The target is a subtilisin inhibitor domain-containing protein from Planobispora.

Target sequence: MRRLLVLAAATPLLLSGTASAATPSSPHRAPAPDRAFMLAVADDNQDLLTGRYAVLQCDPPGGTHRKGTKSCEALEKARGNPAAIARDRNRSCTTEYKPVKAFAVGTWDGENIIFEHTYGNFCAMLAATGPLFDF

Starting binder sequence: LDDLFDDEDDSPEDVFQKMIILMYRSRKQKASSSSSISPELIEELYDLIFEGARLMISYAANGSSEESEEEFRRKFEDLKRRTKEALERVRRSQ

The predicted pose of the binder on its target:
């Protein structure tokens, strides 16, 4: 009469899903990164046609951005929002008016982010956004 | 906006620059206009632009094999075509 209790080991048939047939025989690309931006800076307050452009990936850092690691650190502290980057109040900038536009479009942890701002000069942009637009 | 994608020989970098310009111009139009473009069509344009951004980021991450470059070009040509069709609908709806 007590041998039926062992039948409840319905158990481990779940483990039949252990066929780790992770044979990478199918060619496929890595999925798009969850933390990434297209960035632009235009130095003369005109259309972005004359601007500079960078691709930034975070976690891991990558893309074309020459200061990508530090830019990702700044964005991490700001939870992916360029507008929330801590301002460098110790940076000494002139008041010369030579406007620069900064533009970013990207994703951060499944959220689409758009950022646009015009700064009075390049130094003011660096003070506000750190290395993010320094490319 | 619709003249932005008239070049058929655009490099991937040229397409990337044009996608950023489109996003920037679309934001300025949205901020200054209260009415003429439906919210659904604006959202469709943003989805196309973010798809382009993800495609460019993925391409940059995967390096430059001949196979990956051909796949990238095909996907960007399709994206460019869909973007032009969406922009044409914007023009007709105004």
């Amino acid at each position: 009469m007590r041998r039926l209790l062992v039948l409840a080991a319905a158990t481990p048939l779940l483990l039949s899903g252990t066929a780790s047939a992770a044979t990478p025989s199918s060619p496929h690309r890595a999925p798009a990164p969850d933390r990434a931006f297209m960035l632009a800076v235009a130095d003369d307050n005109q259309d972005l046609l004359t601007g500079r452009y960078a691709v930034l990936q975070c976690d891991p850092p990558g893309g074309t951005h020459r200061k990508g690691t530090k830019s990702c650190e700044a964005l991490e502290k700001a939870r992916g929002n360029p507008a929330a980057i801590a301002r460098d109040r110790n940076r000494s900038c002139t008041t010369e008016y030579k406007p620069v536009k900064a533009f970013a479009v990207g994703t951060w942890d499944g959220e689409n982010i758009i950022f646009e701002h015009t700064y009075g000069n390049f130094c003011a942009m660096l003070a506000a956004t750190g290395p993010l637009f320094d490319f | 906006l619709d003249d932005l994608f008239d070049d058929e020989d655009d490099s991937p970098e040229d397409v990337f620059q044009k996608m950023i310009i489109l996003m920037y111009r679309s934001r300025k139009q949205k901020a200054s206009s209260s009415s003429s473009i439906s919210p659904e069509l604006i959202e469709e344009l943003y989805d196309l632009i973010f798809e382009g951004a993800r495609l460019m980021i993925s391409y940059a991450a995967n390096g430059s094999s001949e196979e990956s470059e051909e796949e990238f070009r095909r996907k960007f040509e399709d994206l460019k075509r869909r973007t032009k069709e969406a922009l044409e609908r914007v023009r007709r709806s105004q």

Nothing here was measured experimentally; all structures and effects on binding are computational predictions.

## Mutant 1: M23Q+S68R

M23Q+S68R is predicted to impair binding relative to the starting design, which remains the baseline. Binder M23, in helix 1, rests against target F103, V105 and I114, whereas S68 in helix 3 has no stable contact. The mutant yields no reliable pose. A polar amide probably suits this hydrophobic patch less well than methionine, although the two substitutions are not tested separately.

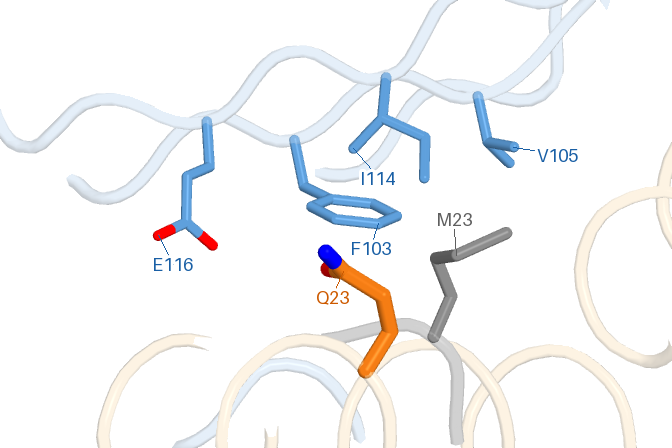
M23Q is shown near target F103, V105, I114 and E116, with the old side chain gray, the new one orange and target residues blue. Dashes in these pictures mark polar contacts in a single prediction; the text goes by what most predictions agree on, which may be fewer bonds.

## Mutant 2: R27N+A53Q

With R27N+A53Q, predicted binding is essentially unchanged, and neither substitution is kept. In helix 1, binder R27 lies against target I114, while the shorter asparagine only grazes I114 and E116. In helix 2, glutamine reaches target A36 and M38, where alanine had no consistent partner. The binder shifts its pose, and the gain and loss may offset each other.

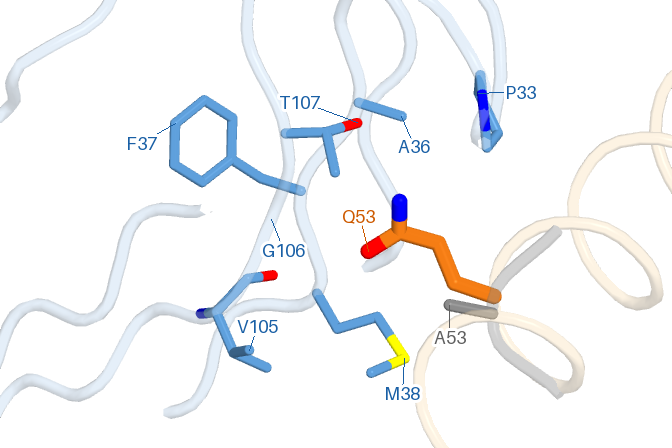
A53Q is shown near target A36, M38 and V105, with the old binder superimposed on the new pose.

## Mutant 3: R25Q

R25Q is predicted to be harmless but brings no advantage, so the baseline stands. Binder R25 in helix 1 forms a salt bridge with target D47, and the neutral glutamine has no lasting contact. This charge pair therefore seems to contribute little, as is common when water competes for both partners.

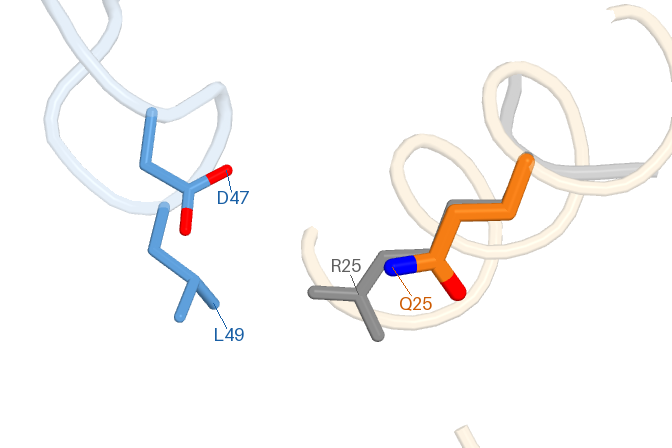
R25Q is shown beside target D47 and L49.

## Mutant 4: F16V+I20F+A53Q+R54I

The modelled interaction gets weaker with F16V+I20F+A53Q+R54I, and the set is discarded. In helix 1 of the baseline, F16 covers target M38 and V55, and I20 meets target M38, Y53 and F103. Binder R54 in helix 2 touches target A32 and hydrogen-bonds to N112, a bond isoleucine cannot make with its side chain. No dependable pose emerges. Since A53Q was tolerated in mutant 2, the redistribution of bulk in helix 1 or the lost hydrogen bond is a likelier cause.

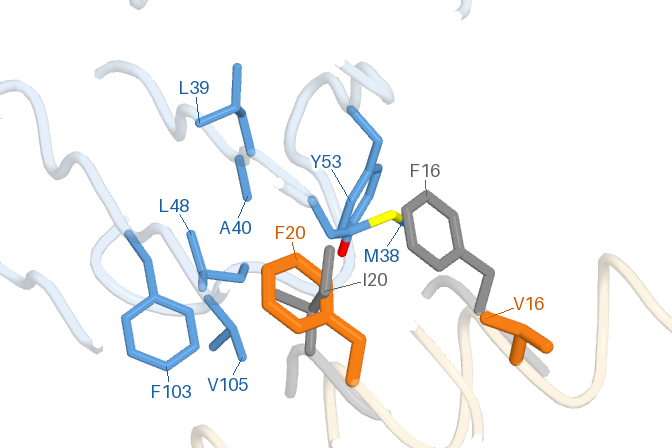
I20F and F16V are shown among target M38, Y53, F103 and V105.

## Mutant 5: F16W

F16W leaves the expected affinity about where it was and is not adopted. Phenylalanine at this helix 1 position contacts target M38 and V55, and the larger indole extends to Y53 and A54 as well. The site evidently has room for either aromatic ring, but wider coverage alone offers no predicted benefit.

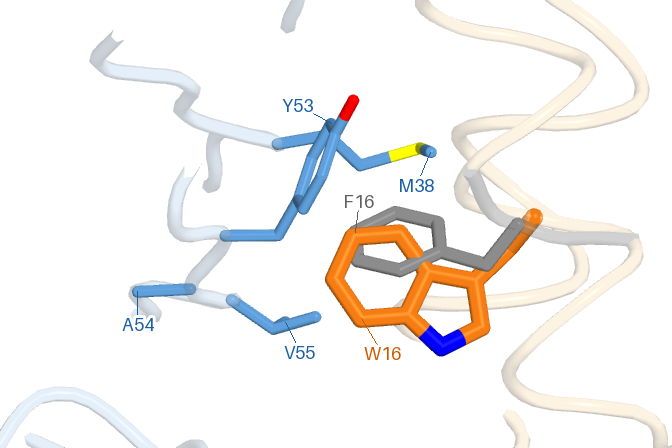
F16W is shown against target M38, Y53, A54 and V55.

## Mutant 6: Q17A

Q17A is expected to enhance affinity and becomes the baseline. Both glutamine and alanine at this helix 1 position touch target Y53, but the binder settles differently. Its K18 now meets target L49, while its I20 leaves target M38 and Y53 and its M23 leaves V105. These contacts do not explain the gain by themselves. Alanine favors helices, and removing a long polar side chain may also let this helix seat more comfortably.

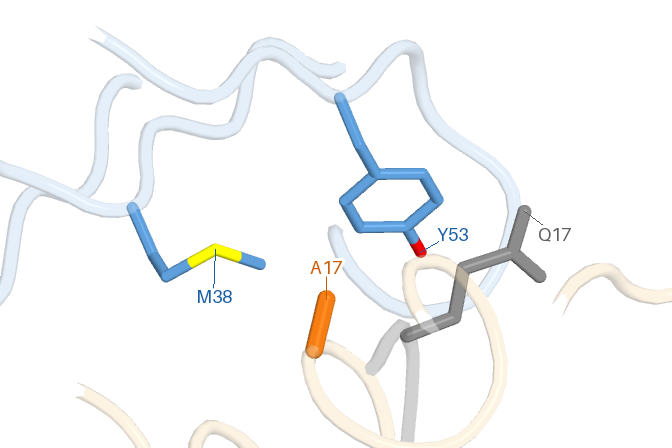
Q17A is shown next to target M38 and Y53.

## Mutant 7: L4V+F50T

L4V+F50T gives a predicted loss and is dropped. Binder L4 lies in a loop with no regular target contact, whereas F50 in helix 2 spreads over target V105, N112, I113 and I114. The mutant cannot be placed with confidence. F50T is the likelier cause, because threonine is short, partly polar and poorly suited to helices, and would probably leave this surface uncovered.

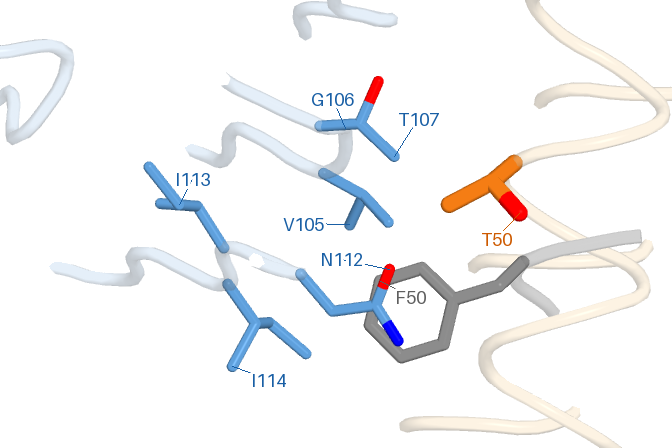
F50T is shown near target V105, N112, I113 and I114.

## Mutant 8: A53Y

A53Y is predicted to be severely harmful, and the baseline is retained. Binder A53, in helix 2, now lightly touches target M38 and V105, and tyrosine in its place leaves no credible pose. The helix probably runs too close to the target's strands here to admit a rigid ring. The flexible glutamine of mutant 2 was accommodated, though with a shift in pose.

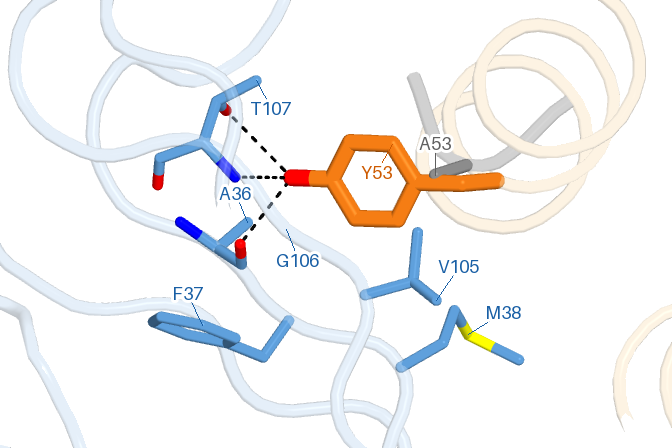
A53Y is shown facing target A36, F37, M38 and V105.

## Mutant 9: D14S+K28R+A53R+A61S

D14S+K28R+A53R+A61S is expected to reduce affinity sharply and is rejected. In the baseline, helix 1 residue D14 brushes target Y53 and K28 forms a salt bridge with target E116, while helix 2 residue A61 just reaches target Q57. The mutant has no trustworthy pose. K28R preserves charge and the serines replace marginal contacts, so suspicion falls on A53R, which puts a long charged group where tyrosine also fared badly. It is not isolated here, however.

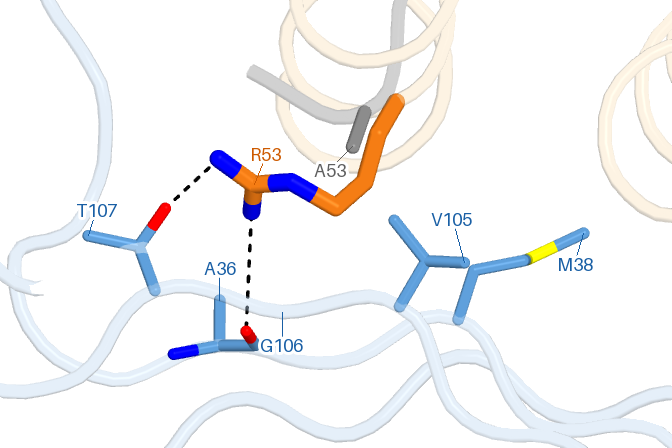
A53R is shown facing target A36, M38, V105 and T107.

## Mutant 10: Y24L+Y46E+F50M+A60Y

The modelled interaction gets much stronger with Y24L+Y46E+F50M+A60Y, and this mutant becomes the baseline. In helix 1, Y24 contacted target F103, I114 and E116, and leucine keeps only E116. In helix 2, E46 stays against target I114, as tyrosine did. Binder M50 retains target V105, N112 and I114 and exchanges I113 for G106, while Y60 adds target T64 to alanine's contact with V55. The pose shifts, bringing binder M23 onto target F103.

Replacing aromatic rings with more adaptable side chains may let the helices fit the strands better. Methionine, unlike the threonine of mutant 7, also preserves length and hydrophobicity at position 50. No single substitution can be given the credit.

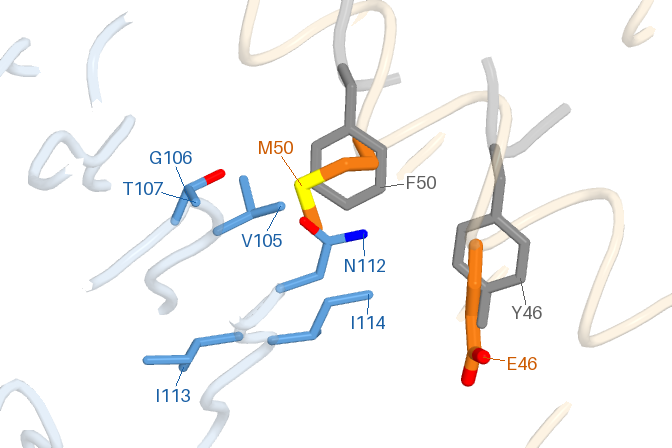
F50M and Y46E are shown over target V105, G106, N112 and I114.

## Mutant 11: D14E+A53H

D14E+A53H produces a large predicted loss and is not carried forward. Binder D14 in helix 1 touches target L49, but glutamate does not. Where A53 rested on target V105, histidine presses against A36, F37, V105 and G106 and hydrogen-bonds to the backbone of A36, V105 and T107. The binder moves and forms some new contacts, but its A17, I21 and I57 lose target L49, D47 and F37, respectively. The ring may be displacing the helices at a cost that its hydrogen bonds cannot repay.

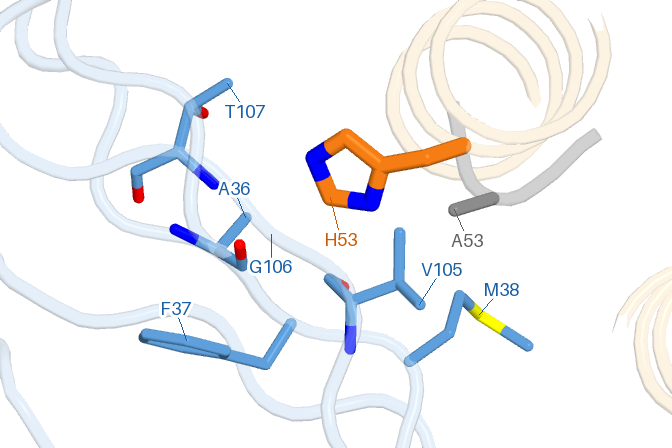
A53H is shown among target A36, F37, V105, G106 and T107.

## Mutant 12: D14E+S33G+Y60N+R74A

D14E+S33G+Y60N+R74A is predicted to improve binding, and all four substitutions enter the baseline. Binder E14 only skims target L49, and N60 keeps target V55 while giving up T64. Position 33 in a loop and position 74 in helix 3 have no stable contact before or after. Binder A53 and I57 gain target M38, although F16 loses V105.

Helix 2 may sit more snugly with a smaller residue at 60, but the cause is unresolved. The result does suggest that tyrosine there is dispensable, and that A53H rather than D14E was the liability in mutant 11.

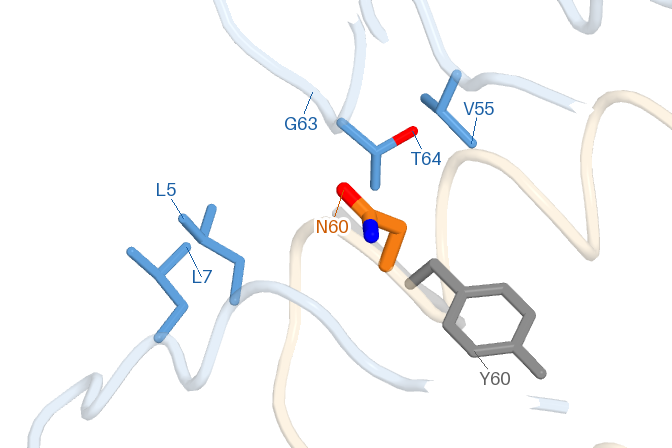
Y60N is shown near target V55, G63 and T64.

## Mutant 13: E13V+E88K

E13V+E88K is predicted to be helpful and forms the new baseline. Glutamate at helix 1 position 13 had no steady partner, whereas valine lies against target Y53, and binder F16 regains target V105. Position 88 in helix 3 makes no persistent contact with either side chain. A small hydrophobic group against the tyrosine ring is the natural explanation, though the charge reversal could also contribute.

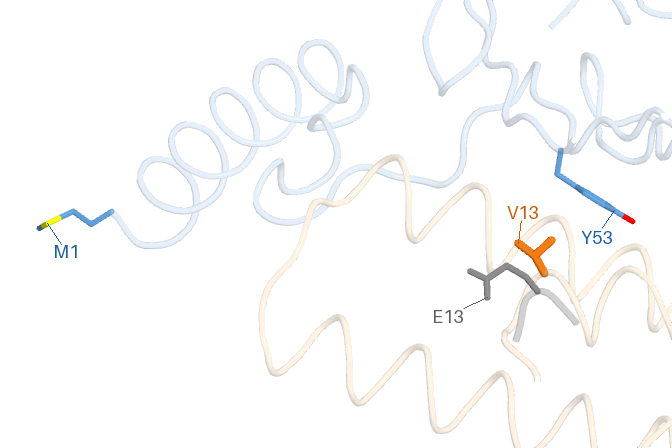
E13V is shown with target M1 and Y53.

## Mutant 14: M56D+E71P

With M56D+E71P the modelled interaction gets far weaker, so the baseline is unchanged. Aspartate at helix 2 position 56 still touches target M38, but sets a charge against a nonpolar side chain. Proline at 71 removes the salt bridge to target R29 and may distort helix 3. Binder A17 gains target Y53, while binder I49 loses F103 and I57 loses M38. Either substitution could account for the result.

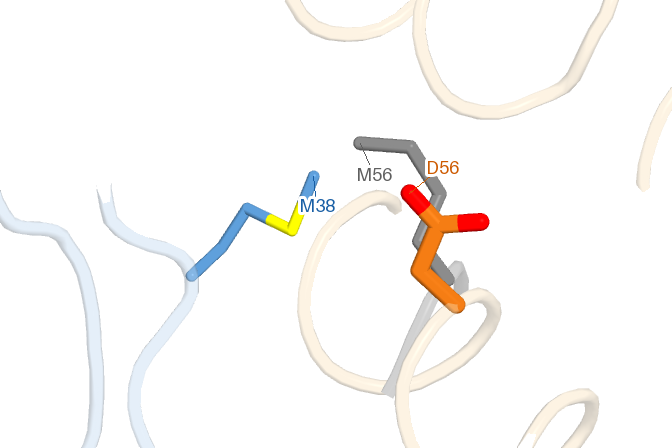
M56D is shown beside target M38.

## Mutant 15: A61G

A61G is expected to reduce affinity and is set aside. The methyl group of binder A61 makes only a faint contact with target Q57, which glycine loses. Further along the interface, binder A53 and I57 both leave target M38, and I57 picks up V55. Glycine probably loosens helix 2, which would explain why so small a change affects packing one and two turns away.

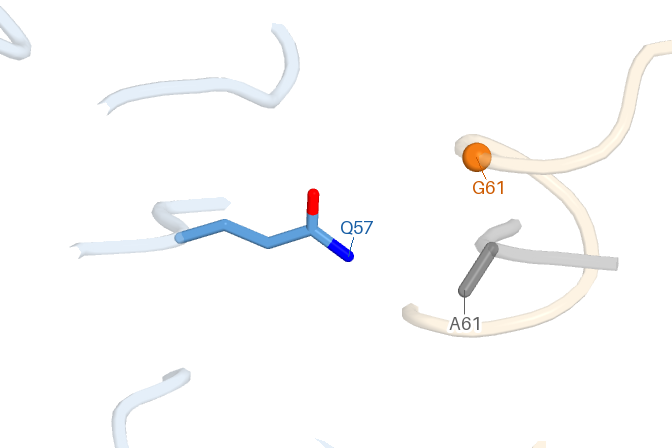
A61G is shown near target Q57.

## Mutant 16: V13Y+I21F+R27Y+E71Y

V13Y+I21F+R27Y+E71Y is predicted to impair binding heavily, and none of it is kept. In helix 1, Y13 adds target M38 to valine's contact with Y53, but F21 loses isoleucine's hold on target L48 and L49, and Y27 loses a slight contact with I114. In helix 3, Y71 lies against target R29 without the salt bridge. As the pose shifts, binder A17 trades target L48 for Y53 and I57 leaves M38. The lost leucine contacts and charge pair are both plausible causes.

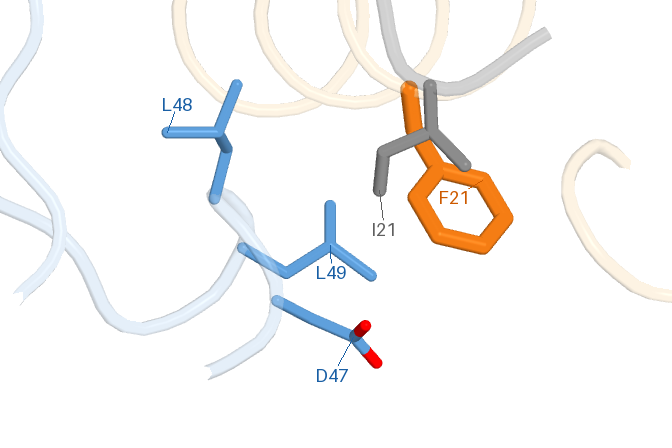
I21F is shown near target D47, L48 and L49.

## Mutant 17: S34G+R54F+N62A+S68A

S34G+R54F+N62A+S68A is predicted to be neutral, leaving the baseline in place. In helix 2, R54 now hardly reaches target T107, while phenylalanine lies on G106 and T107. Binder N62 loses its glancing contacts with target R29 and A30 on becoming alanine, and positions 34 (loop) and 68 (helix 3) remain without regular partners. These sites appear peripheral, since the added aromatic contact brings no net benefit.

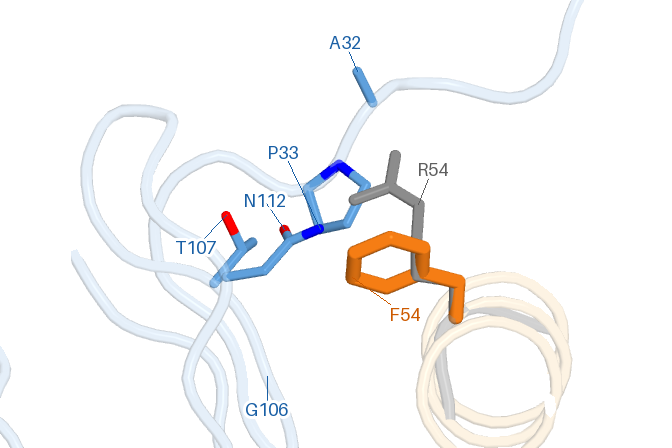
R54F is shown near target P33, G106, T107 and N112.

## Mutant 18: S58Q

S58Q makes no appreciable difference to predicted affinity and is not retained. Binder S58 in helix 2 is at the limit of contact with target R29, and glutamine forms no stable interaction. That light touch seems unimportant, and either polar residue is acceptable.

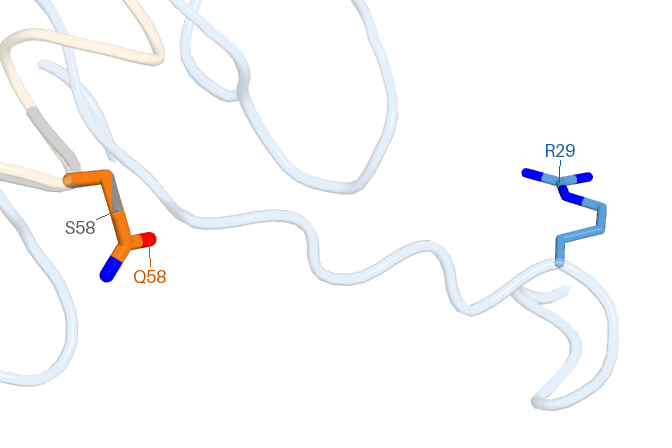
S58Q is shown near target R29.

## The final design and the target's preferences

The best design is mutant 13, which is predicted to bind far better than the start and has a confidently modelled interface. It carries E13V+D14E+Q17A+Y24L+S33G+Y46E+F50M+A60N+R74A+E88K.

Final binder sequence: LDDLFDDEDDSPVEVFAKMIILMLRSRKQKASGSSSISPELIEELEDLIMEGARLMISYNANGSSEESEEEFRAKFEDLKRRTKEALKRVRRSQ

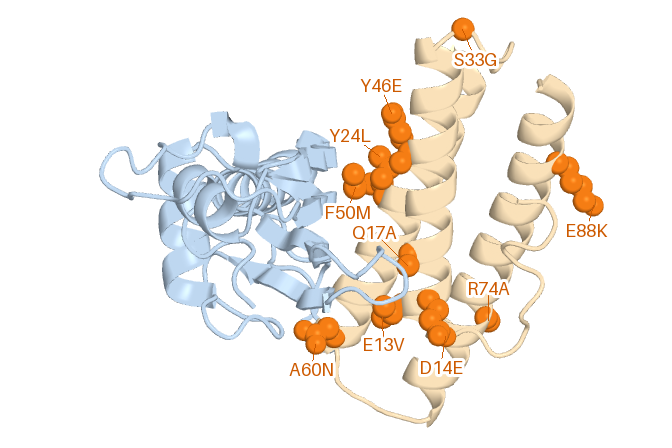
The final complex is shown with the target pale blue, the binder pale orange and the side chains that differ from the start as orange spheres.

The predictions favor a mostly hydrophobic face formed by two helices. On helix 1, binder V13 and an aromatic residue at 16 cover target Y53, with F16 also reaching M38 and V105. A small residue at 17 and aliphatic I21 meet target L48 and L49, while binder I20 and M23 cover F103. On helix 2, a long nonpolar side chain at 50 spans target V105 to I114, and binder A53, M56 and I57 gather around target M38. Binder L24, E46 and N60 border this face, though their individual value is untested. Glutamate at 71 seems worth keeping opposite target R29, as both mutants that remove it fare much worse in the models, albeit alongside other substitutions.

The clearest predicted liabilities are a ring at binder position 53 and glycine at 61. Evidence from combined substitutions also argues against arginine at 53, polar residues at 23, 50 and 56, and phenylalanine at 21. Overall, the models favor a close fit across target M38 and V105 over added bulk or extra hydrogen bonds.